This document reports computed structures and predicted binding effects; nothing here is a laboratory measurement. The target is the STAS/SEC14 domain-containing protein from Desulfobulbales, and the binder is an 88-residue minibinder.

Target sequence: MDVRFDIDKEHKIITGVVSGALHRDVLLNMLAQLRIISSNNTGYNLLFDLRQTSLKSSQMHMYQVIDVLSSIVDLKEQLGDKIAHVAPDSEDRVEHALKIGALANIRGLNYEVFTDRDLAWKWLRE
Starting binder, the first template: EDEDDLDEALEELKEAFRAFRDEFRDYPDFEDFWELLKEEEHLFEKLFRKNRGSEGSRRIRRALRLFQLALTDIYQELKELFEEEDDD

Computed backbone of the complex, before any changes:
Amino acid sequence: MDVRFDIDKEHKIITGVVSGALHRDVLLNMLAQLRIISSNNTGYNLLFDLRQTSLKSSQMHMYQVIDVLSSIVDLKEQLGDKIAHVAPDSEDRVEHALKIGALANIRGLNYEVFTDRDLAWKWLRE
Amino acid sequence: EDEDDLDEALEELKEAFRAFRDEFRDYPDFEDFWELLKEEEHLFEKLFRKNRGSEGSRRIRRALRLFQLALTDIYQELKELFEEEDDD
């Protein structure tokens, strides 16, 4: 249940690495930290690495994703053009991530889902 | 033919949004969710009209399906959440 940020100033990428069970409070705390980090590192693309997380049916509901996405939209002017979501490589986690991506894309976010972090990193550098 | 299927899907989505609102409009904090979802419906309708009969139509069909699946999850989750309030 940890969130760690890494900042790559060479490529202008902020990476959030999450591990453990996904809880709404952890994600909201991560977004509060992201607001500060992105205000000090404006125009950086985002990578969310969720490969070491678990998602249990009662811990993170899709309607709570709406609040998370709204918070990211509020930061849009301090962020780069691209957001990568790296999901665990399983059918149910990829499907869940694709639903999040659709909700994000409708809000005007350039949000893409990957299962390979190296491919996500390459896409963010384009 | 494909455009008729997309028109039917769009109308079904609009009906789902109306039913969604009617079901939950009295619950606390629902108005914030509704405002976000309402803007997304409007954006979809504009994109749909501008991309008819093209490769854009196929991309919109895929996005619409994913969006409908996400809305179905949200609907079921809210129904379960708010039905527990009635028991307590």
């Amino acid at each position: 249940m940890d969130v760690r940020f890494d900042i790559d100033k060479e490529h202008k990428i902020i990476t959030g690495v999450v591990s453990g069970a996904l809880h709404r409070d952890v994600l909201l705390n991560m977004l509060a930290q992201l607001r500060i980090i992105s205000s000090n590192n404006t125009g950086y693309n985002l990578l969310f690495d969720l490969r070491q997380t678990s998602l249990k049916s009662s811990q993170m509901h899709m309607y709570q994703v709406i609040d998370v996405l709204s918070s990211i939209v509020d930061l849009k002017e301090q962020l780069g053009d691209k957001i990568a979501h790296v999901a665990p490589d399983s059918e149910d986690r990829v499907e869940h991530a694709l639903k999040i991506g659709a909700l994000a894309n409708i809000r005007g976010l350039n949000y893409e889902v990957f299962t390979d972090r190296d491919l996500a990193w390459k896409w963010l550098r384009e | 033919e494909d455009e008729d299927d997309l028109d039917e899907a769009l109308e079904e989505l609009k009906e789902a949004f109306r039913a969604f609102r009617d079901e939950f409009r009295d619950y606390p904090d629902f108005e914030d969710f509704w405002e976000l979802l309402k803007e997304e419906e409007h954006l979809f309708e504009k994109l749909f009209r501008k991309n008819r009969g093209s490769e854009g139509s196929r991309r919109i069909r895929r996005a619409l399906r994913l969006f409908q699946l996400a809305l179905t999850d949200i609907y079921q989750e809210l129904k379960e959440l708010f039905e527990e309030e009635d028991d307590d």

## Mutant 1: F33Y + L43V + A70Y + E77K

Q: Is it true, as my colleague thinks, that the F33Y + L43V + A70Y + E77K mutant of the binder is predicted to bind the target more poorly than the template?

A: Yes, your colleague is right: the predicted binding is weaker, and the template stays as it is. F33 and L43 sit in the binder's helix 2, A70 and E77 in its helix 3. Neither the template nor the mutant is placed on the target with confidence, so no contacts can explain the loss. With four substitutions made together, none can be singled out.

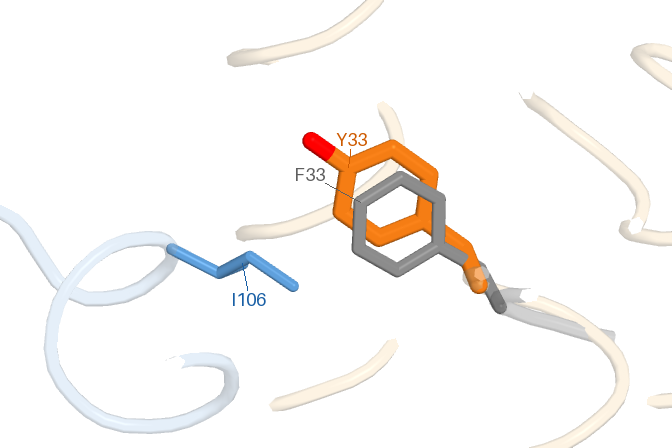
F33Y beside target residue I106, with the old side chain in gray, the new one in orange and the target in blue, the old binder being laid onto the new pose. Here and below, any dashes link polar atoms that lie close in one sampled model; only those that persist from model to model count as bonds in the text.

## Mutant 2: E77K

Q: True or false: E77K alone makes the binder a weaker predicted binder of the target.

A: True, it is predicted to become weaker, and E77 stays in the template. The substitution swaps a negative side chain for a positive one in helix 3. The model still gives no trustworthy placement before or after, so the contacts are silent. One inference is that this position prefers not to carry a positive charge.

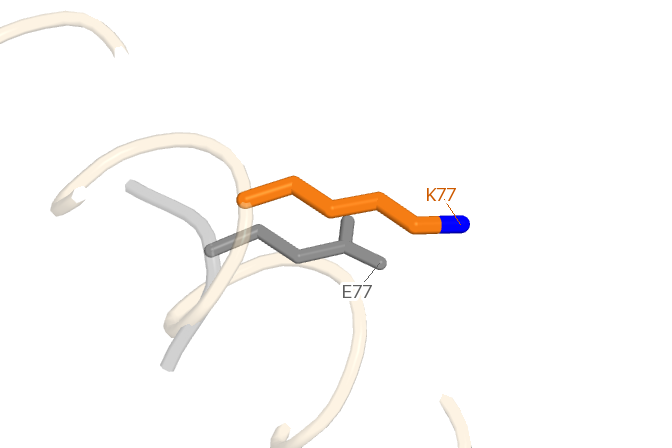
E77K, with the old binder laid onto the new pose and no target residue close enough to be drawn.

## Mutant 3: A70Y

Q: Could you possibly give me your verdict on A70Y: a predicted help, a hindrance, or neither for binding the target?

A: A hindrance, by prediction, so A70 is kept. Alanine is among the smallest side chains, while tyrosine is large and aromatic. Perhaps this part of helix 3 has little room for the extra bulk, but that is only an inference, since neither complex is modelled confidently enough to compare contacts.

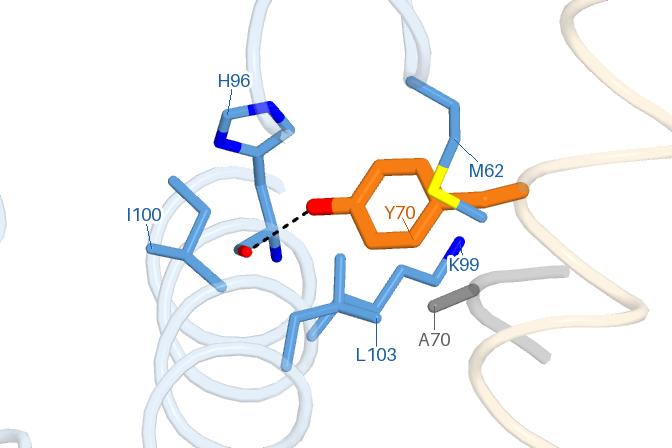
A70Y with target residues M62, H96, K99, I100 and L103.

## Mutant 4: F33H + E40M + L69E + L78E

Q: Is the F33H + E40M + L69E + L78E mutant predicted to bind the target more poorly than the template, as my colleague believes?

A: Yes, the prediction agrees with your colleague, and all four substitutions are dropped. In helix 2, F33 becomes more polar and E40 loses its charge; in helix 3, two greasy leucines become acids. Placing charge where leucines sat may be costly, but the four changes are not separated, and the uncertain poses offer no contacts to settle it.

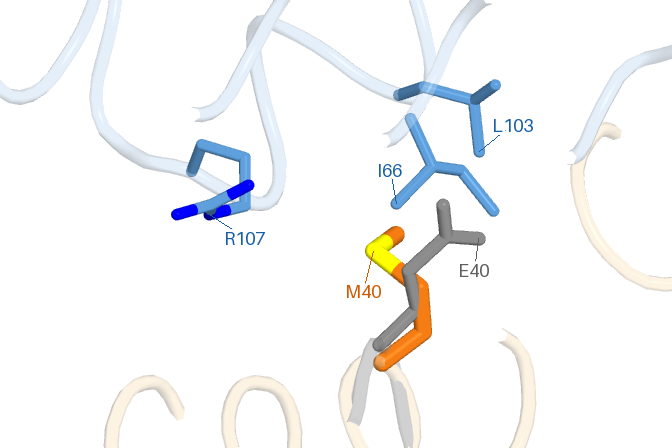
E40M with target residues I66, L103 and R107, the old binder being laid onto the new pose.

## Mutant 5: I74V

Q: True or false: I74V makes the binder a weaker binder of the target, according to the model.

A: True, weaker binding is predicted, and the template keeps I74. This is a gentle change in helix 3: both side chains are greasy, and valine is just slightly smaller. The lost surface might matter, yet with no reliable pose on either side, the cause remains open.

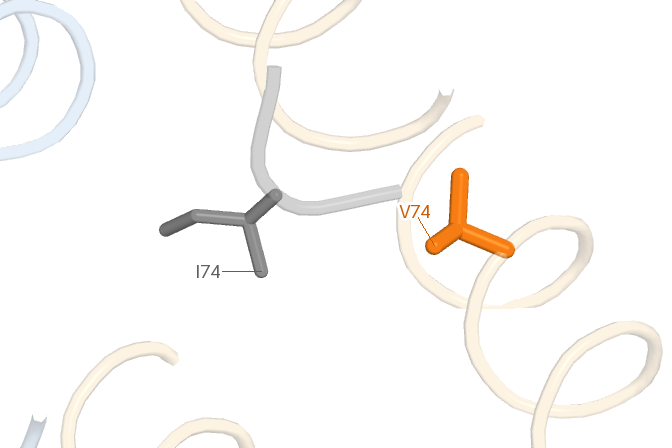
I74V, with the old binder laid onto the new pose and no target residue close enough to be drawn.

## Mutant 6: D73F

Q: What is your verdict on D73F: does the model call it a help, a hindrance, or neither for binding the target?

A: A hindrance: binding is predicted to weaken, and D73 remains. A small acid in helix 3 gives way to a large, uncharged aromatic ring. Either the lost charge or the added bulk could be responsible, and the poorly defined complexes do not say which.

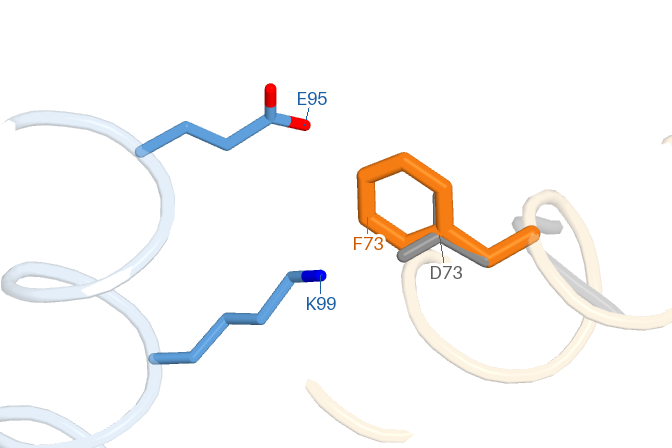
D73F with target residues E95 and K99, the old binder being laid onto the new pose.

## Mutant 7: E40F + F44Y + I74R + E77A

Q: My colleague thinks the E40F + F44Y + I74R + E77A mutant is predicted to bind the target more poorly than the template. Is that true?

A: Yes, it is predicted to bind more weakly, and the template is unchanged. Helix 2 loses an acid at 40 and gains a hydroxyl at 44; helix 3 gains a positive charge at 74 and loses a negative one at 77. The binder thus becomes less acidic, which may not suit the target, but no single substitution can be blamed and no dependable contacts are available.

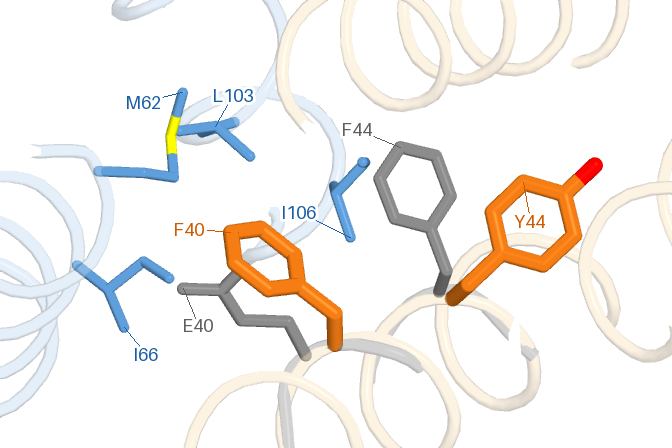
E40F and F44Y with target residues M62, I66, L103 and I106, the old binder being laid onto the new pose.

## Mutant 8: D73M

Q: True or false: D73M is predicted to make the binder a weaker binder of the target.

A: True, it is predicted to become weaker, so D73 stays once more. Methionine is uncharged and flexible, quite unlike the phenylalanine tried here earlier, yet the result points the same way. What the two share is the loss of the acid, which may therefore be what matters. The model's placement is still too uncertain to show a partner for it.

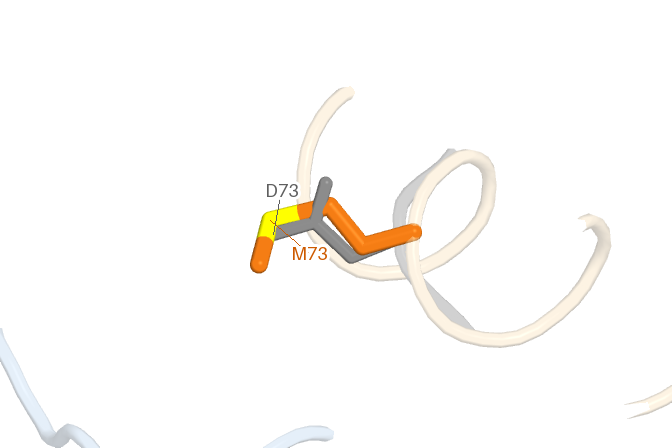
D73M, with the old binder laid onto the new pose and no target residue close enough to be drawn.

## Mutant 9: L66Y

Q: Would you give me your verdict on L66Y: a predicted help, a hindrance, or neither for binding the target?

A: A help, and a large one: binding is predicted to be far stronger, and L66Y is carried forward into the template. The complex is now placed with confidence, with Y66 in helix 3 lying against the target's L98 and K99. Tyrosine offers a broader, aromatic surface than leucine, which probably suits this pair. The old contacts are unknown, so the comparison is incomplete.

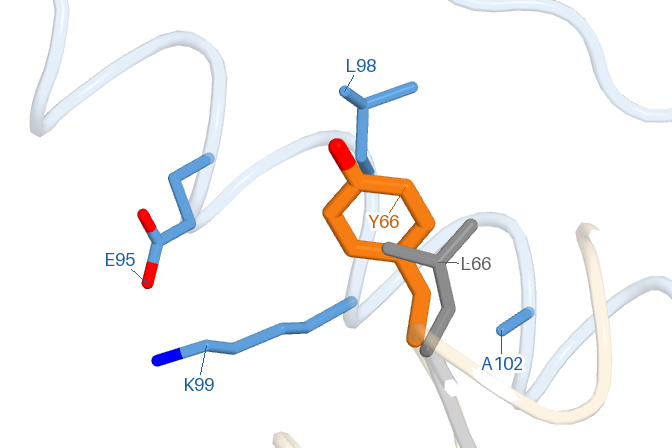
L66Y with target residues E95, L98, K99 and A102.

## Mutant 10: A63I

Q: Is it true, as my colleague supposes, that the A63I mutant is predicted to bind the target more poorly than the template?

A: No, it is predicted to bind more strongly, and A63I joins L66Y in the template. In helix 3, A63 makes only slight contact with the target's A102. I63 sits firmly against A102 and also reaches N105. The larger, greasy side chain likely fills space that alanine leaves empty.

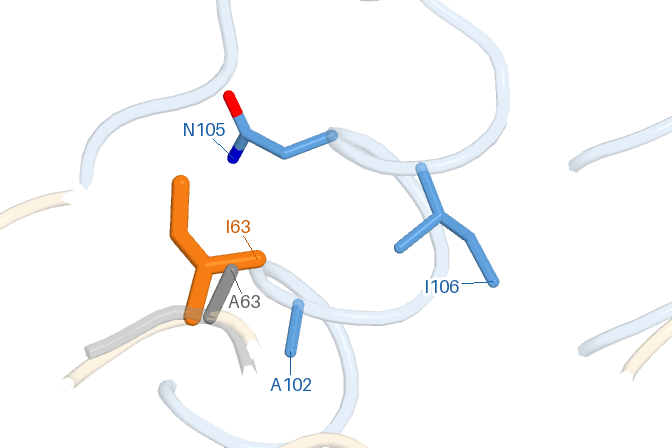
A63I with target residues A102, N105 and I106.

## Mutant 11: E40L

Q: True or false: E40L makes the binder a weaker predicted binder of the target.

A: True, and by a wide margin: far weaker binding is predicted, so E40 stays. In the template, this helix 2 glutamate touches the target's I66 and forms a salt bridge with R107. Leucine cannot pair with a positive charge, and the confident placement disappears with the substitution. Losing the salt bridge is the likeliest reason.

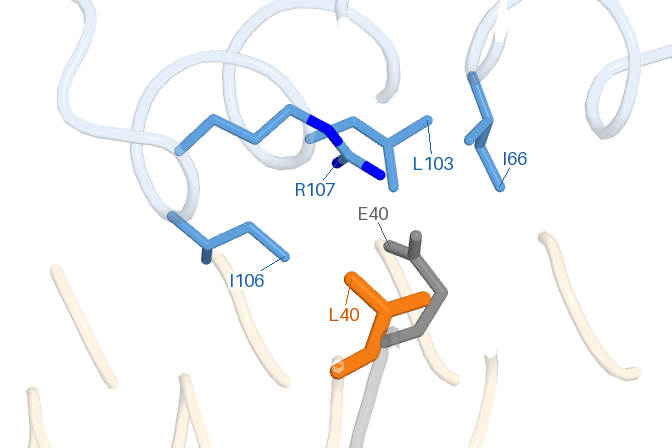
E40L with target residues I66, L103, I106 and R107, the mutant being laid onto the earlier design's pose.

## Mutant 12: E40D + L43Q + Y66W + A70Q

Q: What is your verdict on E40D + L43Q + Y66W + A70Q: by prediction, a help, a hindrance, or neither?

A: A hindrance, and a severe one: binding is predicted to be far weaker, and none of the four is kept. The template has E40 on I66 and R107, L43 on I106 and R107, Y66 on L98 and K99, and A70 on K99 and L103. The mutant has no reliable pose, so all these contacts are in doubt. Every change falls at a contact position, which may be why the effect is large, but the share of each is unknown.

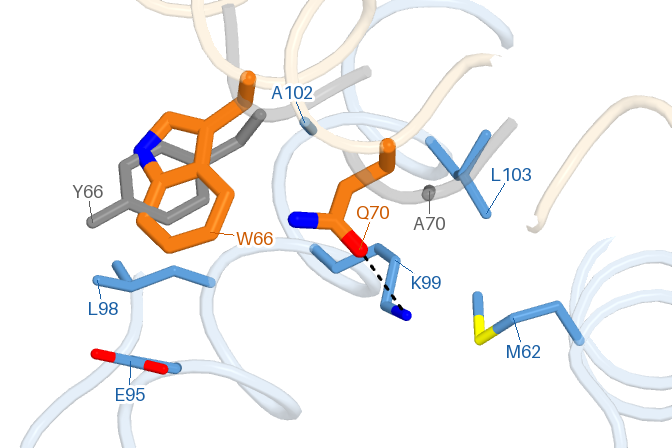
Y66W and A70Q with target residues M62, E95, L98, K99, A102 and L103.

## Mutant 13: P28G

Q: Does the P28G mutant bind the target more poorly than the template in the prediction, as my colleague thinks?

A: Yes, weaker binding is predicted, and P28 is retained. This residue lies in a loop and has no lasting contact with the target in either version. Elsewhere, L36 and E40 lose their contact with I66, while F44 gains one with I106. Glycine is more flexible than proline, so the loop may hold the helices less firmly.

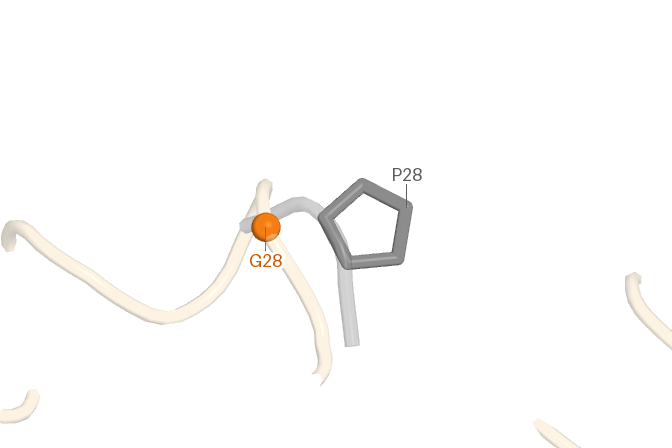
P28G, with the old binder laid onto the new pose and no target residue close enough to be drawn.

## Mutant 14: K14R + K38Q + L43E + E85M

Q: True or false: K14R + K38Q + L43E + E85M makes the binder a weaker binder of the target, as the model sees it.

A: False, it is predicted to become a stronger binder, and all four substitutions enter the template. Positions 14, 38 and 85 do not touch the target before or after. In helix 2, E43 keeps L43's contact with I106 but not the one with R107. Nearby, E40 gives up I66 and now lies against L103, I106 and R107, while I63 loses N105. An added acid near basic R107 may help, but the gain belongs to the group.

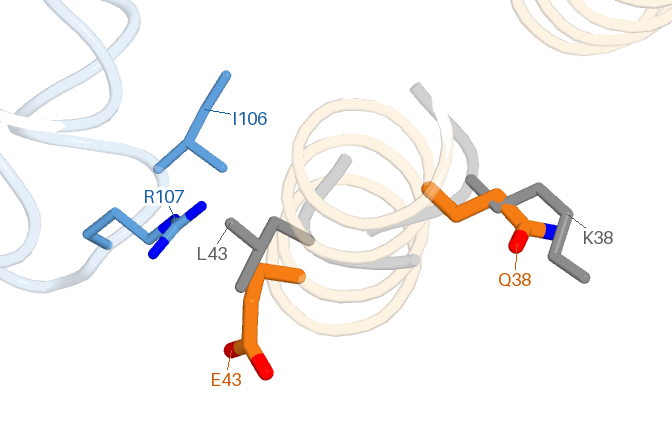
L43E and K38Q with target residues I106 and R107.

## Mutant 15: F44Y

Q: May I have your verdict on F44Y: a predicted help, a hindrance, or neither for binding the target?

A: A hindrance, with a large predicted loss, so F44 remains. In the template this helix 2 ring rests against I106; Y44 has no lasting target contact. E40 also leaves L103, I106 and R107 and returns to I66. New contacts from L47 to I106, and a salt bridge from R59 to E112, evidently do not compensate. The added hydroxyl is polar and probably sits poorly beside greasy I106.

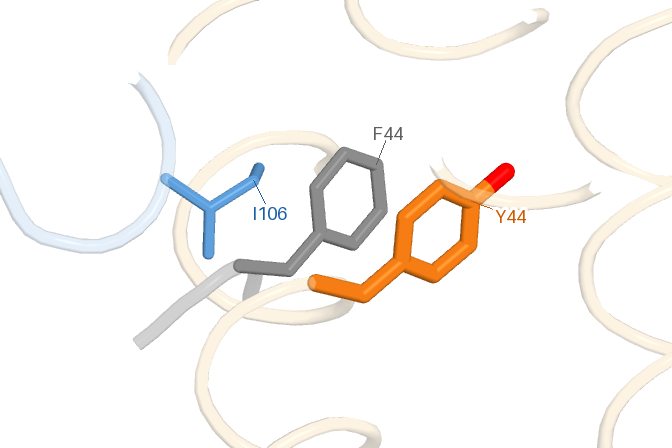
F44Y with target residue I106.

## Mutant 16: F33G + R59I + I63L + L69M

Q: Is my colleague right that the F33G + R59I + I63L + L69M mutant is predicted to bind the target more poorly than the template?

A: Yes, far more poorly by prediction, and the template is left alone. G33 no longer meets Y63, and I59 lacks the hydrogen bond that R59 makes to N105. L63 trades I106 for A102 and N105, while M69 keeps K99 and adds E95. Also, L47 gains I106 and A70 loses M62. Glycine has no side chain to replace the ring at 33, a plausible part of the loss, though the four effects are not separated.

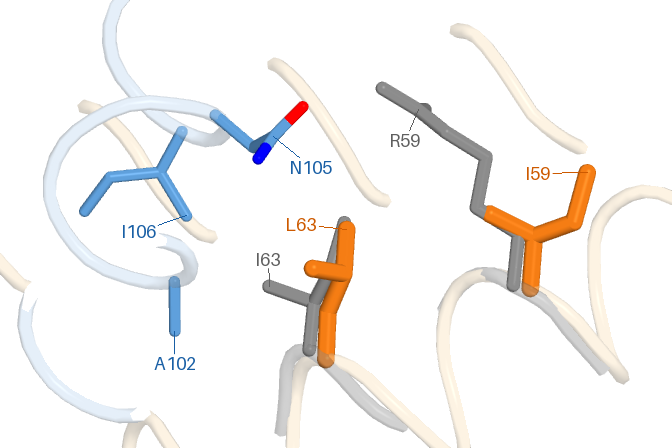
I63L and R59I with target residues A102, N105 and I106.

## What this target wants from a binder

The best design overall is mutant 14, which carries L66Y, A63I, K14R, K38Q, L43E and E85M, and its predicted binding is far stronger than the starting design's.

Final binder: EDEDDLDEALEELREAFRAFRDEFRDYPDFEDFWELLQEEEHEFEKLFRKNRGSEGSRRIRRILRYFQLALTDIYQELKELFEEMDDD

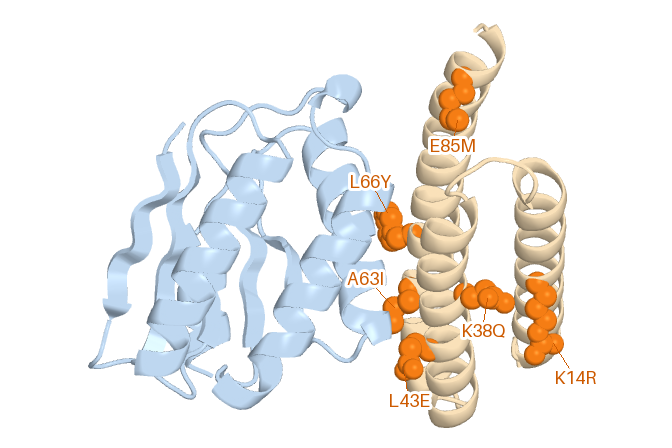
The whole final complex, with the target in pale blue, the binder in pale orange and the side chains that differ from the start as orange spheres.

The predictions favor a binder that lays helices 2 and 3 against the target, matching greasy to greasy and acid to base. Position 40 wants glutamate, which pairs with the target's R107; leucine alone is very costly there. Position 73 wants aspartate, which forms a salt bridge with K99 in the final model, and both uncharged replacements tried alone weaken binding. Position 77 also favors glutamate, whose side chain hydrogen-bonds to the backbone of M62 and Y63; lysine should be avoided.

Among the greasy contacts, position 44 wants phenylalanine against I106, without tyrosine's hydroxyl. Position 63 favors isoleucine over alanine, and position 74 isoleucine over valine, near M62 and Y63. Position 66 favors tyrosine over leucine, against L98 and K99, while position 70 should stay small rather than take on tyrosine's bulk. Away from the interface, proline at 28 is better kept than changed to glycine.

Other lessons are less certain because the substitutions came in groups. F33 against Y63, L69 against K99, L78 against Y63 and R59 bonded to N105 all look worth keeping, but no mutant tests them alone. Glutamate at 43 belongs to a successful group, and its own contribution remains unknown.